The target is a BrnT family toxin from Paraburkholderia, and the sequence used here may represent a single domain of the protein. The binder is a nanobody (VHH), with residues numbered sequentially along each chain rather than by an antibody convention.

Target sequence: MYNKSNGIEFDPAKDQINRSKHGVSLALAESFEWDSALDALDDRYAYGEPRFIAYGLISDRVYCLVYTLRGETLRAISLRKANKREVNDYVEQAHYRDAE

Starting nanobody: EVQLVESGGGLVQPGGSLTLSCAASGSSFIFPAMAWYRQAPGKKRELVAGIKAYGGTKYMDSVKGRFTISRDNAKNSVYLQMNSLRAEDTAVYYCAARDGRTVDYEYWGQGTLVTVSS

Modelled complex:
């Protein structure tokens, strides 16, 4: 079980965009369950800073959180509900994690 | 080409301490997850400790309170501080890293031997 010791920050302008696009505030990322999350490098584009994609639970629903690191601090970039395929992948990997 | 190189292994008496280091080269990105595994002769390789890029850590039960995993994202390095070493900690220790959204690690070092003996 992984723990998380630092809070989450976000840009208010990014939060406005996220609420407009996804109907979810970036502030909800504070409720993200990191101990069961599956994260990976987000290498879809050439970003100016490292970005990560994490799939994890908020209130029993799988969310997709894109974040970056500013020093030791996690900065949320986008947050949305996972689609059906992403939920299925998450559940499948959770079975492998339990069997470890 | 990603390469993981461990260092810091050696011979130590019970109760002693060692610090293992692992440097990643050939990567322009920070690994989402890195870990230390160990394997004793005739036994399966086992997770010792894991660490996430955001700082989250986990430990196998037998090393909690004795071992501390840490990382330096700027150097793309991971460390294992091993205190209060016991004979049963004798093993080859492997550094591992992954960039994918799986439980499996893709990149492995060649290992560094830790021997705890009187």

The site consists largely of strands, including target residues L38 to L41, F52, I53, Y55, Y67, L69 and L74. It also takes in W34 in a loop, Q93 in a helix and the tail from Y96 to E100. All structures and outcomes described here are model predictions, not experimental results.

## Variant 1: Y54F/Y105Q

In the starting nanobody, Y54 of CDR2 rests against target K4, W34 and L74, while Y105 of CDR3 only grazes target Y2. Changing them to phenylalanine and glutamine is predicted to be very harmful. No reliable pose emerges, so contacts cannot show which edit matters.

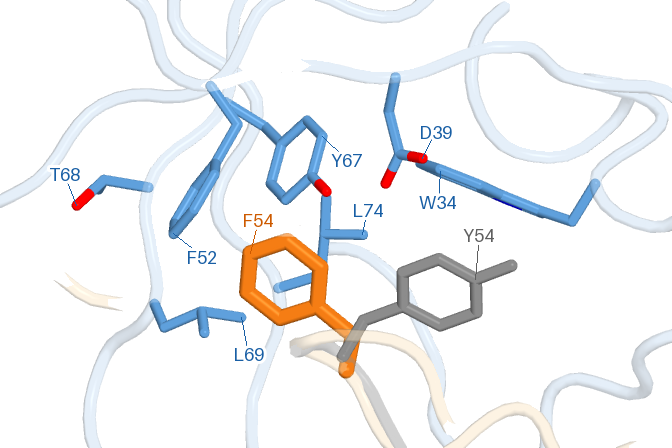
Y54F overlaid on the earlier pose near target W34, Y67 and L74, with the old side chain gray, the new one orange and target residues blue. Dashes in these pictures mark polar contacts in a single prediction; the description keeps to bonds found in a majority of the models.

## Variant 2: P32L/Y54I

Leucine replaces CDR1 residue P32, which lies against target D39, A40, L41 and F52, and isoleucine replaces Y54 beside target W34. Predicted binding is far weaker, and the nanobody cannot be placed with confidence. Losing proline's rigidity, tyrosine's flat ring or both may be responsible.

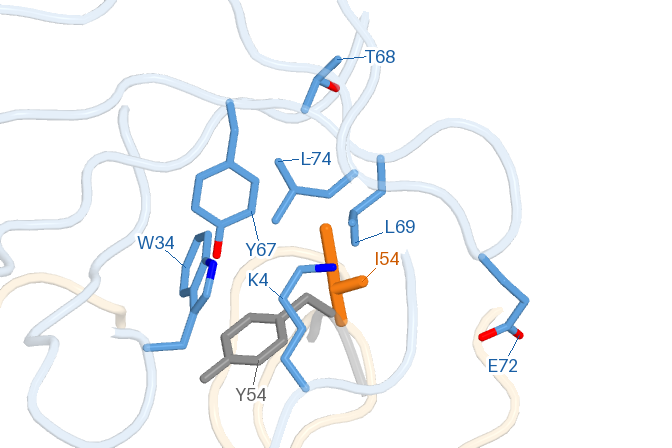
Y54I overlaid on the earlier pose near target K4, W34 and L74.

## Variant 3: K58R/T102G

These edits replace binder K58, which contacts target M1 and Y2, and binder T102, which contacts target Q93. The pair is predicted to be harmful. R58 now lies against target R97, where like charges may repel, and G102 hardly reaches Q93. Binder K52 also trades its salt bridge with target D39 for hydrogen bonds to the target backbone at W34 and A37.

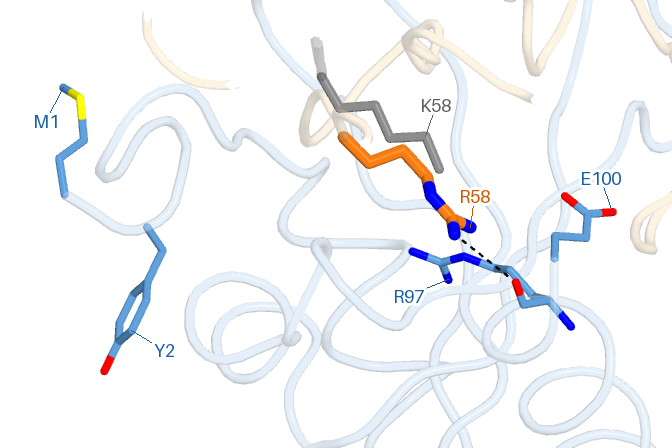
K58R with target M1, Y2, R97 and E100.

## Variant 4: P32A/R101L

Alanine replaces P32 beside target L41 and F52. Leucine replaces R101 of CDR3, which touches target L38 and Y55 and forms a salt bridge with D89. The result is much weaker predicted binding. Without a dependable pose, this variant alone cannot separate the loss of the proline from that of the charge.

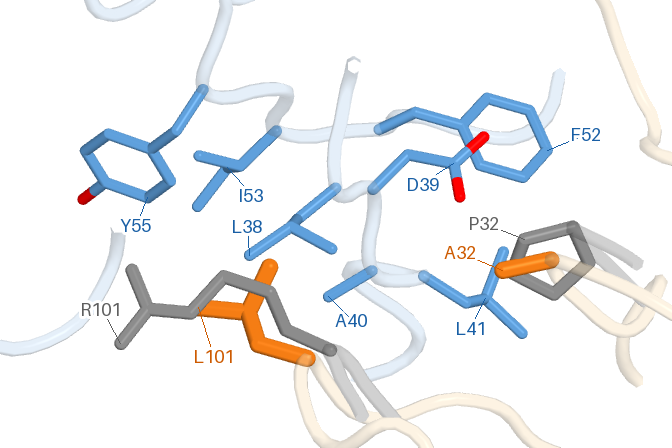
R101L and P32A with target L38 to L41, F52 and Y55.

## Variant 5: R101L/V103T

R101L is now paired with threonine in place of V103, which contacts target Y96 and R97 and hydrogen bonds through its backbone to Q93. This combination is predicted to be harmless but no gain, so the starting design is kept. L101 lies against target L38, D39, A40 and Y55, while T103 retains only the R97 contact. The salt bridge with target D89 thus appears dispensable, which points to P32A as the likelier problem in variant 4.

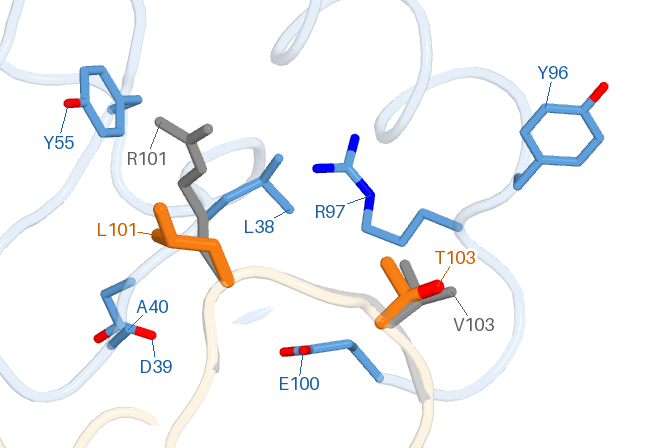
R101L/V103T with target L38, Y55, Y96 and R97.

## Variant 6: P32K/K58E

One edit puts a long, charged side chain where P32 meets target D39 to L41 and F52, and the other reverses the charge of K58 beside target M1 and Y2. Predicted binding falls sharply, leaving no credible pose. Leucine, alanine and lysine at position 32 have all accompanied large losses, suggesting a need for proline's shape, although each came with another edit.

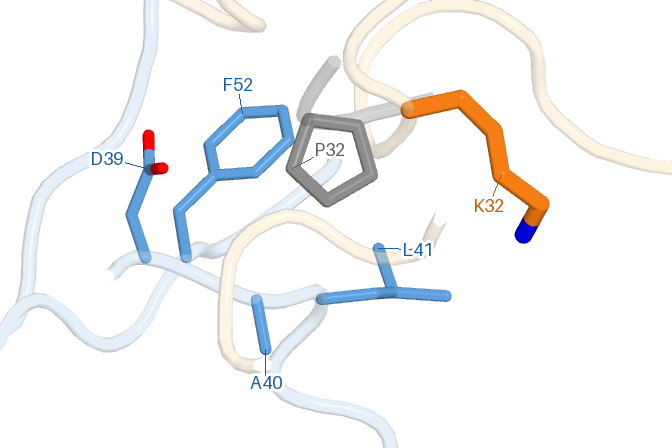
P32K overlaid on the earlier pose near target D39, A40, L41 and F52.

## Variant 7: R101F/V103P

Phenylalanine replaces R101 next to target L38, Y55 and D89, and proline replaces V103 next to target Q93, Y96 and R97. Predicted binding is stronger, and both edits are carried forward in the best design so far.

F101 covers target L38, D39, A40 and Y55 and also reaches I53, which leucine did not. P103 rests on target Y96. Target E100 gains a salt bridge with binder R98 and a contact with binder Y105. A broad aromatic ring plausibly suits this largely hydrophobic strand surface, and proline may stiffen CDR3, but their contributions cannot be separated.

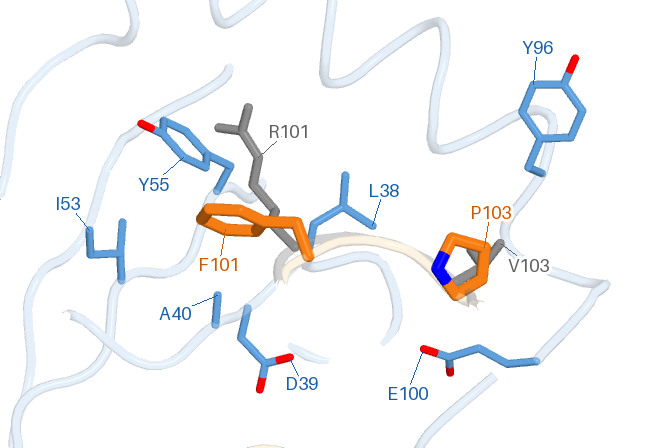
R101F/V103P with target L38, I53, Y55 and Y96.

## Variant 8: R98H/F101L

Histidine replaces R98, which hydrogen bonds to the backbone of target D39 and forms salt bridges with D39 and E100. Leucine replaces F101 on the patch around target I53. Against the best design so far, the edits are predicted to be very harmful. No pose is trustworthy, but the shorter, mostly neutral histidine is unlikely to reproduce arginine's interactions.

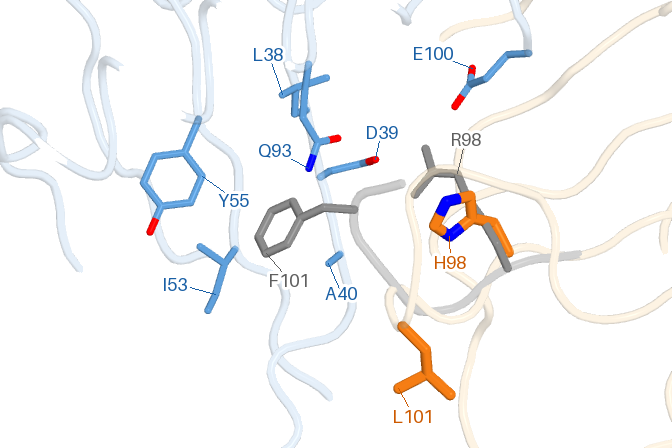
R98H/F101L overlaid on the earlier pose near target D39, I53, Y55 and E100.

## Variant 9: Y54P/E106D

Binder Y54, now touching target W34, Y67 and L74, becomes proline, while E106, which has no lasting target contact, becomes aspartate. Binding is predicted to be far weaker, with no settled arrangement of the complex. Proline is the more likely cause, since it removes the aromatic ring and constrains the CDR2 backbone.

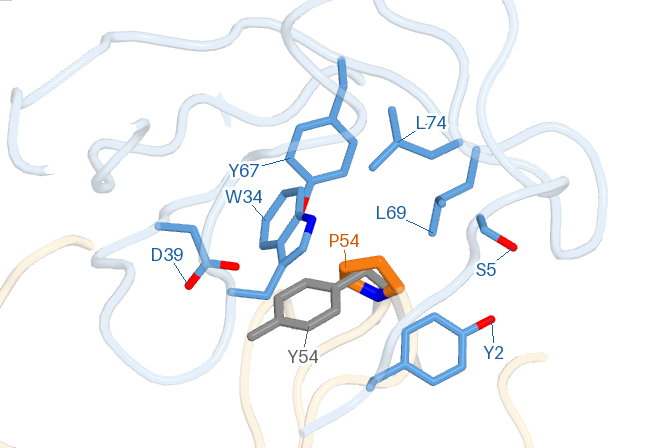
Y54P with target W34, Y67, L69 and L74.

## Variant 10: Y54F/G100S

Here Y54 loses only its hydroxyl beside target W34, Y67 and L74, and serine replaces binder G100, which skims target D39 and A40. The predicted harm is large. The pose shifts, with F54 against target W34, L69 and L74 and S100 still making little contact. Binder K52 loses its salt bridge with target D39, and binder I30 leaves target F52. Either the hydroxyl or glycine's backbone freedom may help set the pose, but the contacts do not say which.

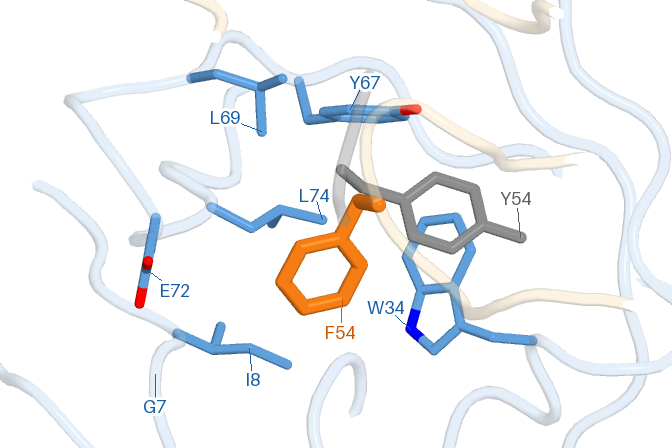
Y54F with target W34, Y67, L69 and L74.

## Variant 11: A53Q/K58V

Glutamine replaces binder A53, which sits against target F52. Valine replaces K58, which touches target M1 and Y2 and forms a salt bridge with E100. Predicted binding is much weaker, and the placement of the nanobody becomes uncertain. Crowding at target F52 and loss of the charge pair are both plausible causes.

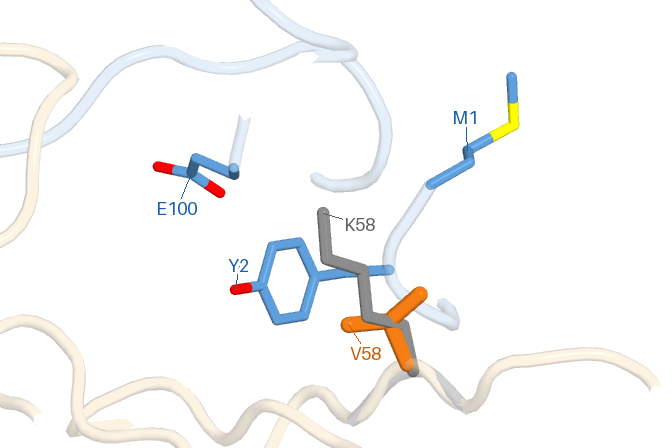
K58V overlaid on the earlier pose near target M1, Y2 and E100.

## Variant 12: T57H/K58M

Both edited residues meet the target's N-terminus: T57 shares a backbone hydrogen bond with N3, and K58 contacts M1 and Y2 as well as E100 in the tail. Their replacement is predicted to be very harmful. In a shifted pose, neither H57 nor M58 holds a stable contact, and the salt bridge between binder K52 and target D39 is lost. This stretch of CDR2 may therefore help orient the nanobody.

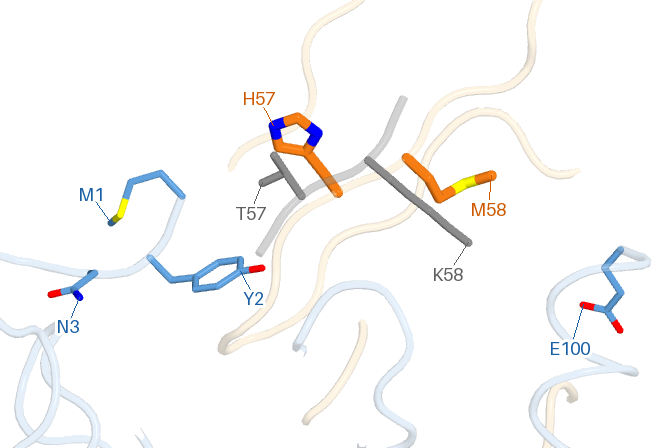
T57H/K58M with target M1, Y2, N3 and E100.

## Variant 13: Y54R/F101L

Two binder rings are removed, Y54 from target W34, Y67 and L74, and F101 from the patch around target I53 and Y55. Predicted binding drops steeply and no convincing pose remains. Arginine's charge is probably a poor match for the hydrophobic neighbours of position 54, and F101L may add to the loss.

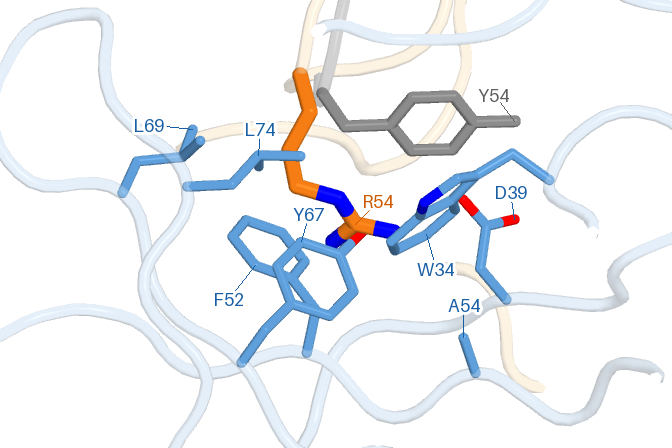
Y54R overlaid on the earlier pose near target W34, Y67 and L74.

## Variant 14: F29A/F101L

Alanine replaces F29 of CDR1, which leans on target L41, and leucine again replaces F101 near target I53. Predicted binding is weaker. A29 still touches L41, and L101 keeps target L38, D39, A40 and Y55 but misses I53. Binder R98 and Y105 also lose target E100. Reduced hydrophobic coverage at either position could explain the result. Because this loss is milder than in variants 8 and 13, R98H and Y54R probably contributed there.

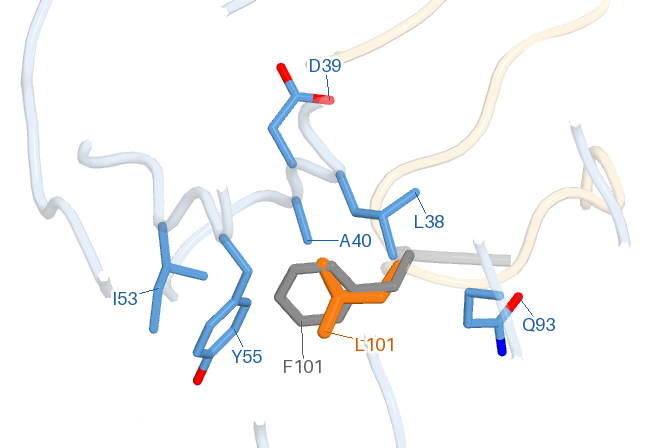
F101L with target L38, D39, A40, I53 and Y55.

## Variant 15: Y54L/P103A

Leucine takes the place of Y54 against target W34, Y67 and L74, and alanine that of P103 against target Y96. The edits are predicted to be strongly harmful, yielding no reliable complex. Hydrophobicity alone may be insufficient at position 54, though a looser CDR3 could also contribute.

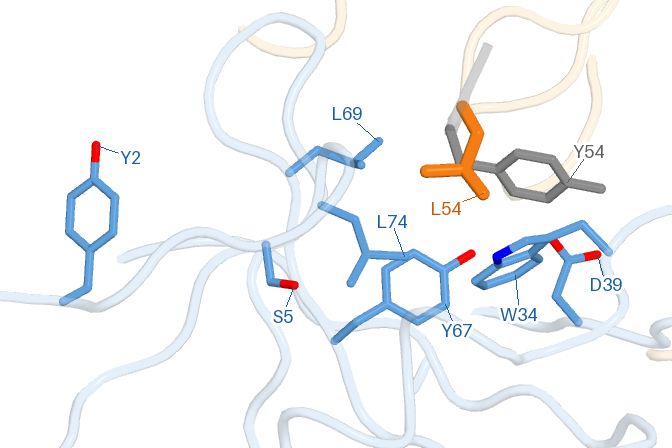
Y54L with target W34, Y67, L69 and L74.

## Variant 16: D99N/T102G

Asparagine replaces binder D99, whose backbone hydrogen bonds to that of target L41, and glycine replaces T102, which now only brushes target Q93. The pair is predicted to be helpful, and both edits are kept.

N99 preserves the backbone bond and also packs against L41, while G102 stays at the margin of Q93. Some contacts disappear, including binder Y54 with target Y67 and binder R98 with target E100. A neutral amide may sit more comfortably than a carboxylate beside leucine, and glycine may ease the turn of CDR3. Neither edit is isolated, and T102G also occurs in the unfavorable variant 3, so it does not guarantee a gain.

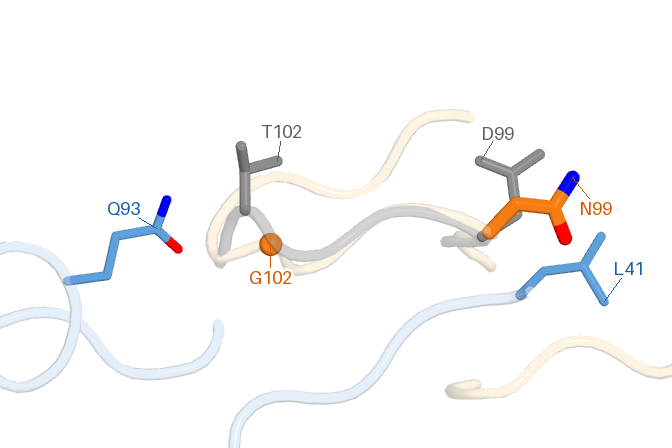
D99N/T102G with target L41 and Q93.

## The resulting design

The best design overall is variant 16, carrying D99N/R101F/T102G/V103P relative to the start. Its predicted binding is far stronger than that of the starting nanobody, and its interface is modelled with moderate confidence.

Final nanobody: EVQLVESGGGLVQPGGSLTLSCAASGSSFIFPAMAWYRQAPGKKRELVAGIKAYGGTKYMDSVKGRFTISRDNAKNSVYLQMNSLRAEDTAVYYCAARNGFGPDYEYWGQGTLVTVSS

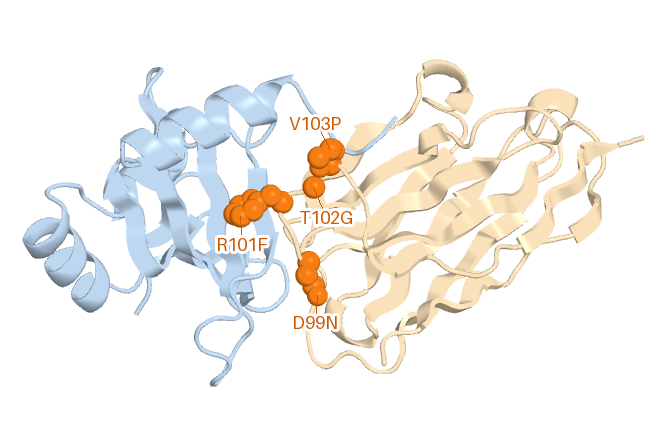
The whole final complex, with the target pale blue, the binder pale orange and side chains that differ from the start as orange spheres.

The predictions favor a binder that covers the target strand from L38 to L41 and the hydrophobic residues around it. In CDR3, this means an aromatic F101 reaching target I53 and Y55, a neutral N99 bonded to the backbone of target L41, and R98 bonded to that of target D39, alongside a flexible G102 and a rigid P103 on target Y96. In CDR1 and CDR2, they favor keeping hydrophobic F29 and I30 and compact P32 and A53 around target L41 and F52, a positive K52 paired with target D39, and tyrosine at position 54 against target W34 and L74.

Since edits always come in pairs, these preferences are inferences. On that basis, the predictions argue against replacing binder P32 or Y54, shortening R98, enlarging A53 or G100, or shrinking F29 and F101. They also discourage disturbing T57 and K58, even though neither is among the main contacts of the final interface.